# Shaping a minibinder against Cas2

A phenylalanine stands out near the end of the target chain, where a pair of glutamates gives way to a hydrophobic tail. The target is the CRISPR-associated endoribonuclease Cas2 from Eubacteriales, and the binder is a 90-residue minibinder with three helices.

Target sequence: METYLWDTEQEKNKKVYVLVIYDITDNKRRTKFAKYLNGYGFRVQKSAFEAKIEMVLYRKLLKEITKYIDTEEDSVRIYKIIGSGEVTLYGNNLEVVAEEFLII

Starting binder: DNLNEEDKEELLEFVKKLKSEVEMLMSLARKVGAPEEIMKTLERALEKLRELEKVAREKDIRKVFKVVRELVEINKELNRLVKEFKKANQ

Backbone model:
Amino acid sequence: METYLWDTEQEKNKKVYVLVIYDITDNKRRTKFAKYLNGYGFRVQKSAFEAKIEMVLYRKLLKEITKYIDTEEDSVRIYKIIGSGEVTLYGNNLEVVAEEFLII
Amino acid sequence: DNLNEEDKEELLEFVKKLKSEVEMLMSLARKVGAPEEIMKTLERALEKLRELEKVAREKDIRKVFKVVRELVEINKELNRLVKEFKKANQ
């Protein structure tokens, strides 16, 4: 039990590098999206948001970000860059040629 | 704001994996006679992965994000080209 709690705590404190690529069509929704990400410590760089955040916050982001996007109009990609890289896709135009992750 | 040694090593391992995947795709593309645009785009991906390796060794996270953004754009172009190629060969 304590080993499990230790492993869980260690996982929660691990930092990951996250890149968010977005195309949000509505101006008001885009502003709320940006304010939400800024609360996590993301910084905007050429139409992308970048951050180094704890794993627990990354997992929370994945669950909550759907509140800020319209899956029929918007397209959002969230890349976890280091470790066993992950890509999470939200929204429109998500049909992937079978190997979307081939490059990243 | 900079990578530590552990982050650098993980990123380099990731780059190594991606290079292998791109090289495999280039081999496949040659076998199936893929258009030159696909080959050129795969070559651009390899060049950008070499750049990612360099900036990872420099531990410069800002440059890493920049290169990763460029790789994402190359990947989008590659996916578009592959979709068109598959459609043309149906």

Nothing here is measured in a laboratory: the structures and all effects on binding are computed predictions. Residues belong to the binder unless identified as the target's.

## F65L + V68E

What happens when helix 3 trades a ring for leucine and a valine for an acid?

F65L + V68E is computed to be unfavorable, and the starting design stays. The pair removes hydrophobic surface and adds charge, but neither design can be placed reliably on Cas2, so contacts cannot explain the result.

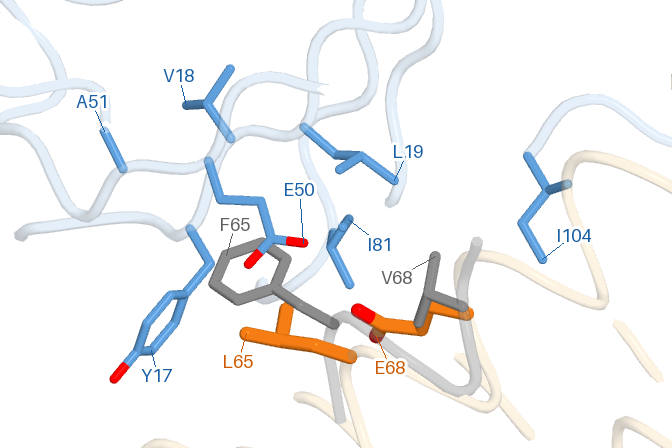
F65L + V68E with target Y17, L19 and I81, showing old side chains in gray, new ones in orange and target residues in blue. Only one of the repeated predictions is pictured each time, with dashes for its possible hydrogen bonds; the discussion ignores those that don't recur across predictions.

## I61F + R69A

How does helix 3 respond to gaining a ring and losing an arginine?

I61F + R69A is predicted to be deleterious and is set aside. Position 61 grows bulkier while position 69 loses reach and positive charge. The binding geometry is uncertain both before and after, leaving the cause open.

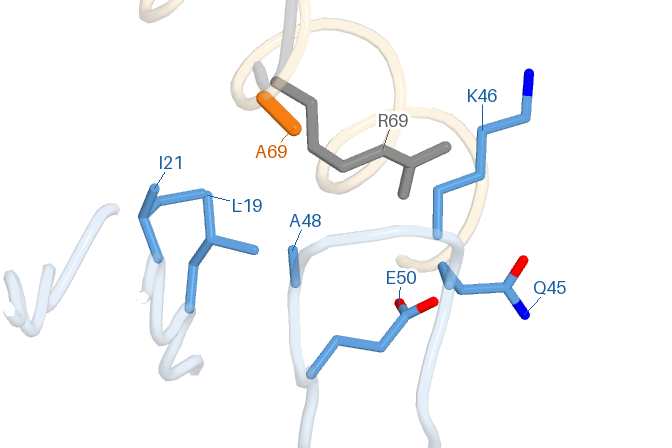
R69A with target L19, K46 and E50.

## D7E + L11S

What comes of a longer acid and a small polar residue on helix 1?

The modelled interface improves with D7E + L11S, making this the best design so far. The binder now has a defined position on Cas2. E7 hydrogen-bonds to target Y17 and rests against target Y17 and I82, while S11 just grazes target I82 and G83. Glutamate's extra methylene may supply the reach to the tyrosine, and serine may relieve crowding, but their contributions cannot be separated.

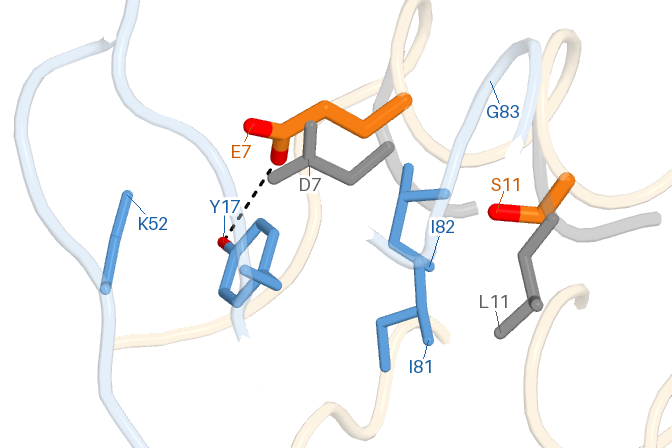
D7E + L11S with target Y17, I82 and G83.

## L18A + L71K

Can two leucines become alanine and lysine?

L18A + L71K is computed to be strongly unfavorable, and both leucines stay. L71 lies against the target's last residue, I104, and L18 brushes target L102 and I104. The variant has no dependable placement, perhaps because a cavity and a charge make poor surroundings for these nonpolar side chains.

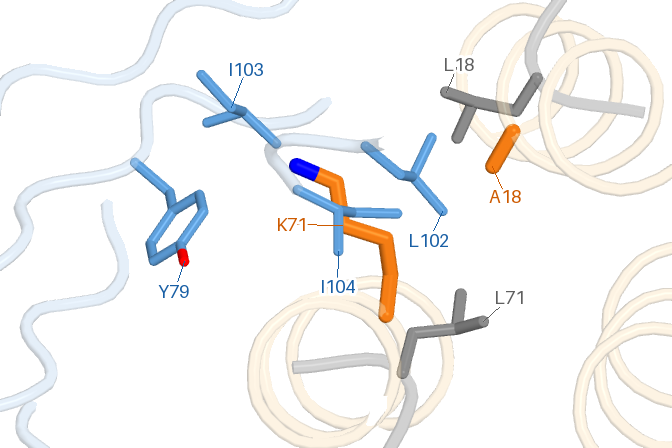
L18A + L71K, overlaid on the earlier design's pose, with target L102, I103 and I104.

## E7W + K86A

What about tryptophan on helix 1, with alanine late in helix 3?

With E7W + K86A the modelled interface deteriorates sharply, and the pair is dropped. The binder's position becomes uncertain. K86 has no lasting target contact to lose, so suspicion falls on replacing E7, whose hydrogen bond to target Y17 a bulky indole may not reproduce.

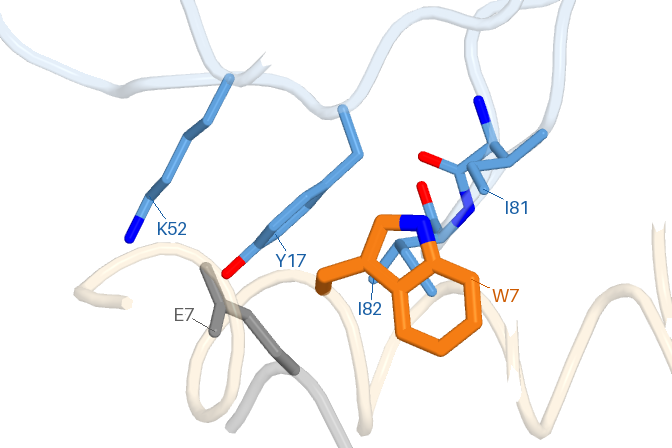
E7W, overlaid on the earlier design's pose, with target Y17, K52 and I82.

## L25I + N75L

How do isoleucine and leucine fare beside the target's tail?

L25I + N75L is predicted to be deleterious and is not kept. Beforehand, L25 on helix 1 meets target F101, and N75 on helix 3 lightly contacts target R77 and L102 through I104. Afterward, no clear arrangement emerges. Branching near the backbone may fit poorly at 25, or position 75 may need a polar group.

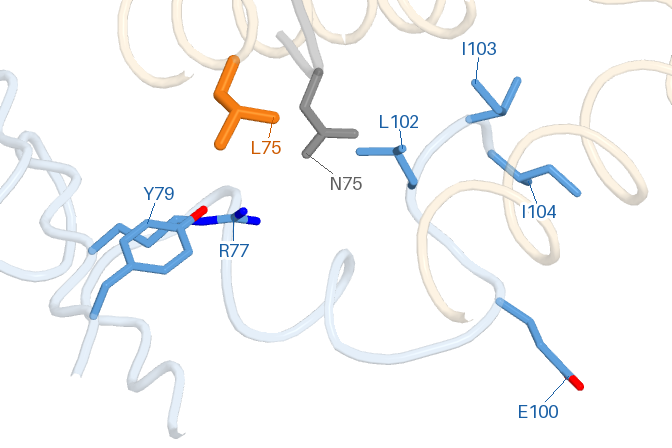
N75L with target R77, L102, I103 and I104.

## R62E + V72M

What follows a charge reversal and a longer hydrophobic side chain on helix 3?

R62E + V72M is computed to be highly unfavorable, leaving the best design so far unchanged. V72 sits against target Y79, whereas R62 has no consistent partner. The variant's contacts are unresolved; methionine could crowd the tyrosine, though the charge change may also matter.

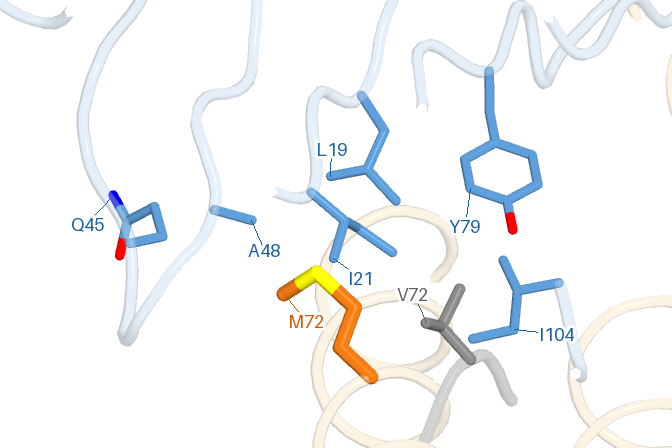
V72M with target L19, I21 and Y79.

## E10S + I61F

What is the effect of serine at 10 together with phenylalanine at 61?

The modelled interface deteriorates greatly under E10S + I61F, which is discarded. E10 forms a salt bridge with target K14 and touches target G83, while I61 leans on target Y17. The variant cannot be positioned with confidence. Serine cannot supply the charge pairing, and a rigid ring may be awkward at 61.

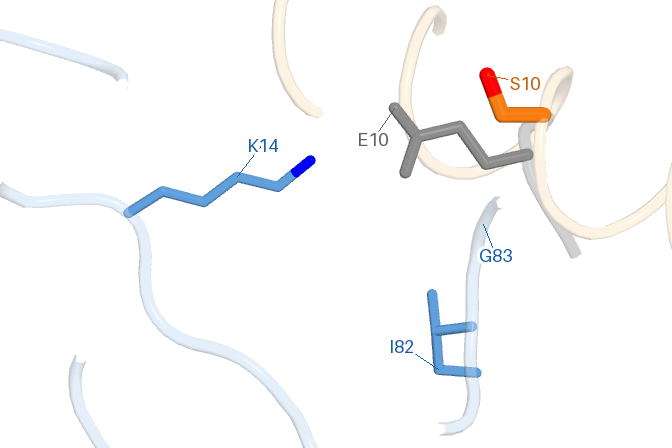
E10S, overlaid on the earlier design's pose, with target K14 and G83.

## E7W + V82I

Does tryptophan at 7 behave differently with another partner?

E7W + V82I is also predicted to be strongly deleterious and is left behind. V82, late in helix 3, contacts target F101, but the variant offers no trustworthy contacts to compare. Two poor designs sharing E7W suggest that glutamate suits target Y17 better, although neither tests it alone.

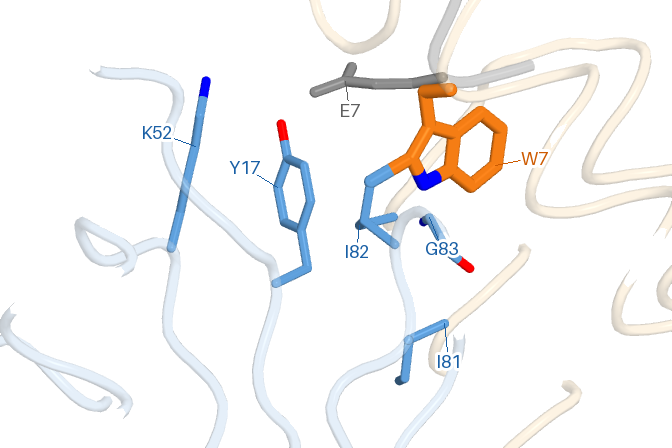
E7W with target Y17, K52 and I82.

## E10T + I61L + F65A + L78I

What if two aliphatic swaps accompany threonine at 10 and alanine at 65?

E10T + I61L + F65A + L78I is computed to be very unfavorable, and none of it carries forward. F65 covers a broad patch on the target's strands: Y17, V18, L19, E50 and I81. Alanine would leave much of that bare, which may explain why the binder's placement becomes unclear. However, threonine also removes the charge facing target K14, and the other swaps reshape side chains touching target Y17 and F101.

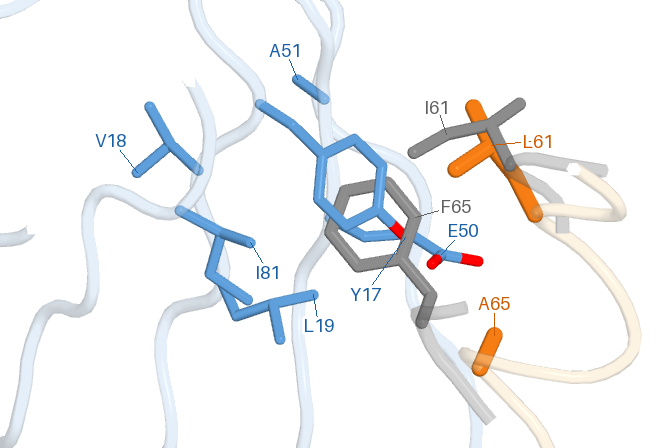
I61L + F65A with target Y17, L19, E50 and I81.

## E10T + F65Y

How does threonine at 10 fare if position 65 stays aromatic?

E10T + F65Y is predicted to be severely deleterious, so E10 and F65 remain. No reliable complex is obtained. Tyrosine would bring a hydroxyl into a largely nonpolar patch, but losing the salt bridge to target K14 is an equally plausible cause.

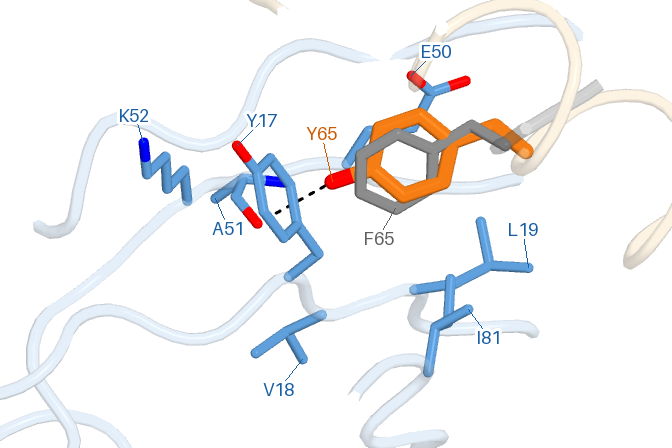
F65Y with target Y17, V18, L19 and E50.

## V82I + K86E

What do an extra methyl group and an acid do near the binder's end?

The modelled interface deteriorates markedly with V82I + K86E, and the pair is not adopted. The binder loses its defined position. Of the original residues, only V82 steadily touches the target, at F101, which does little to explain so large an effect.

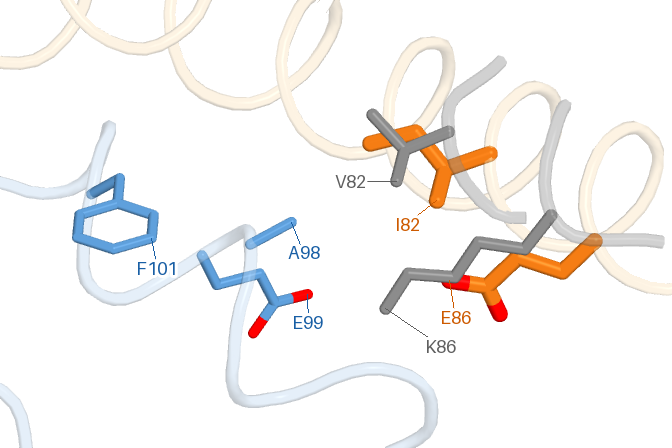
V82I + K86E with target A98, E99 and F101.

## F14W + E37R + N75Q + V82I

What happens when all three helices change together?

F14W + E37R + N75Q + V82I is predicted to be beneficial and becomes the best design so far. Where F14 meets target G85, the larger W14 spans target I81, I82 and I104. Where N75 only skims the tail, Q75 nestles against target L102, I103 and I104 and hydrogen-bonds to the backbone of the last two. R37, like E37, makes no persistent contact, and binder I82 keeps valine's contact with target F101.

The broader ring and longer amide are the likeliest contributors, though neither is isolated. V82I evidently can be tolerated in this company.

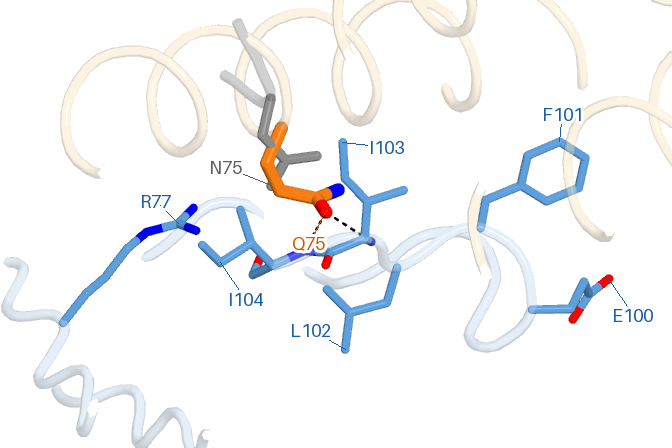
N75Q with target L102, I103 and I104.

## W14K + F65Y

Can two aromatic positions take more polar side chains?

W14K + F65Y is computed to be strongly unfavorable, and W14 and F65 are retained. The variant has no settled orientation. Lysine is probably a poor replacement for an indole among three target isoleucines. F65Y, facing the patch around target L19, again appears in a poor design, but again with a partner.

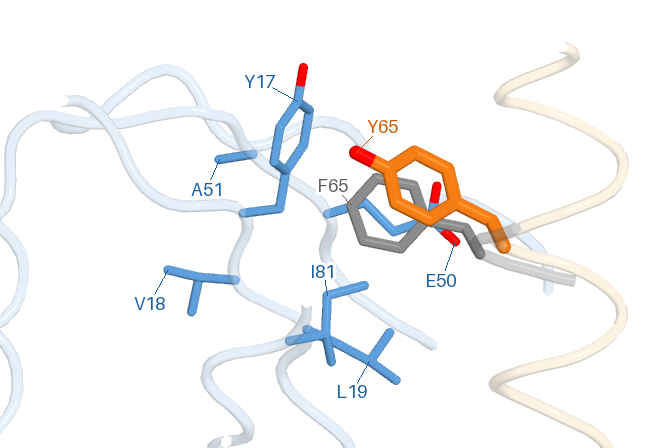
F65Y, overlaid on the earlier design's pose, with target Y17, L19 and I81.

## V22K + N79Y

How do lysine on helix 1 and tyrosine on helix 3 affect the design?

V22K + N79Y is predicted to be highly deleterious and goes no further. V22 rests on target I103, but K22 finds no regular partner. N79 grazes target R77 and V97, and Y79 likewise only grazes target V97 and E99.

Elsewhere, Q75 loses both its packing and its backbone hydrogen bond with target I103, and W14 loses contact with target I82 as E7 gains it. The pattern suggests that a charge at 22 unsettles the tail's hydrophobic seat.

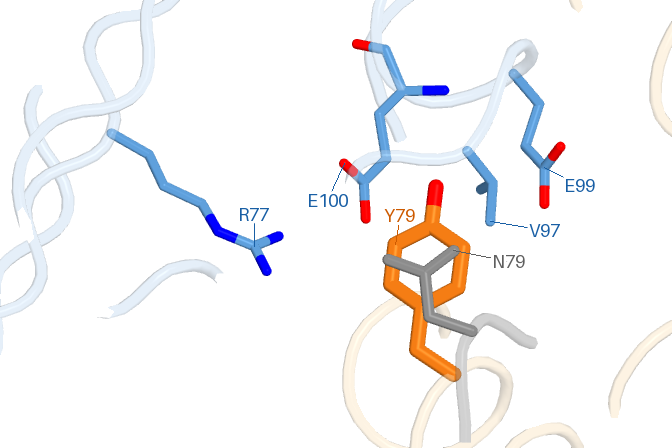
N79Y with target R77, V97 and E99.

## L25S + I82V

What results from shrinking two side chains beside target F101?

The modelled interface improves, and L25S + I82V joins the best design so far. S25 and the restored V82 both still touch target F101, while L78 picks up packing against target F101 and I103. Smaller neighbors may let the tail settle closer to helix 3, though either substitution could be responsible.

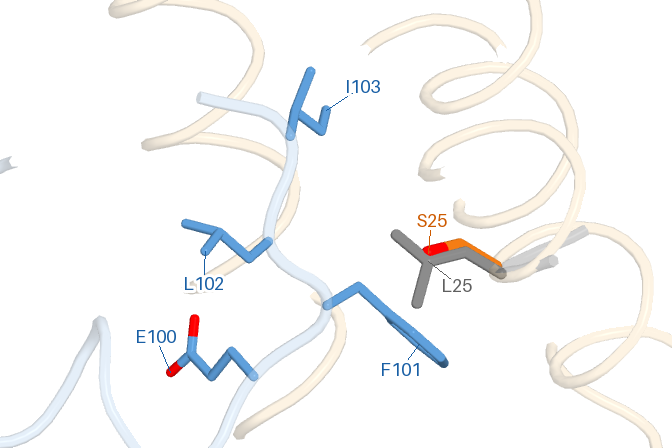
L25S with target E100, F101 and I103.

## E21A + L28Y

What if helix 1 sheds an acid and acquires a tyrosine?

E21A + L28Y is computed to be favorable and is carried forward. A21, like E21, makes only glancing contact with target L102 and I103. Y28 keeps leucine's contact with target F101 and extends to target E100.

Nearby, S25 gains a hydrogen bond to the backbone of target E100, I38 on helix 2 reaches target F101, and Q75 gains packing with target L102. The tyrosine ring may help enclose the tail, and removing an acid near this acidic stretch could also help.

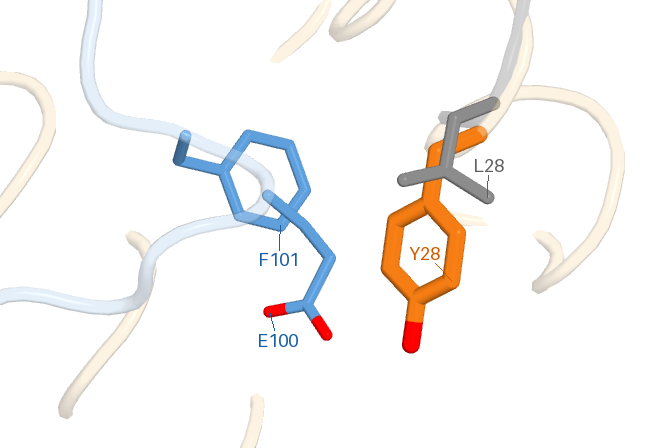
L28Y with target E100 and F101.

## The resulting design

Which design is best overall?

It is the last, carrying D7E + L11S + F14W + E21A + L25S + L28Y + E37R + N75Q. Its modelled interface is far better than the starting design's and is predicted with confidence.

Final binder: DNLNEEEKEESLEWVKKLKSAVEMSMSYARKVGAPERIMKTLERALEKLRELEKVAREKDIRKVFKVVRELVEIQKELNRLVKEFKKANQ

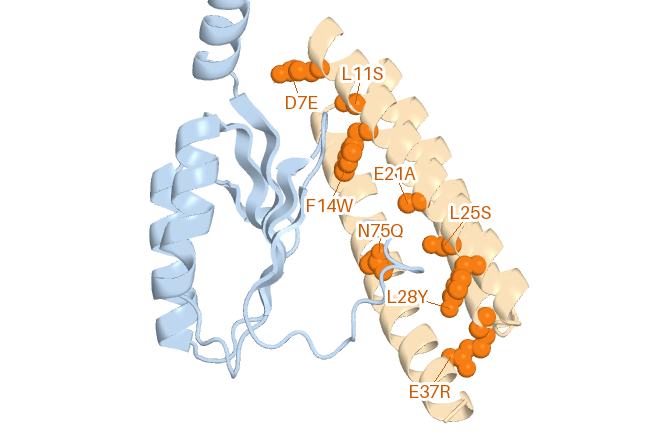
The whole final complex, with the target in pale blue, the binder in pale orange and side chains that differ from the start as orange spheres.

## What does Cas2 want from a binder?

Around the target's tail, the predictions favor a mostly nonpolar pocket with polar groups that reach the exposed backbone. S25, Y28, A29, I38, L78 and V82 surround target F101, V22 meets target I103, and L71 and a large aromatic, W14, meet target I104. Small S25 bonds to the backbone of target E100, and the long amide of Q75 to that of target F101, I103 and I104.

On the target's strands, they favor hydrophobic cover from I61, F65, V68 and V72, with complementary charges alongside: E7 with target K52, E10 with target K14, and R69 with target E50. E7 also hydrogen-bonds to target Y17.

The predictions disfavor designs that remove the acids at 7 or 10, replace F65, or put charges at 14, 22, 68 or 71. Because every design changes several residues at once, these preferences are inferences from combinations.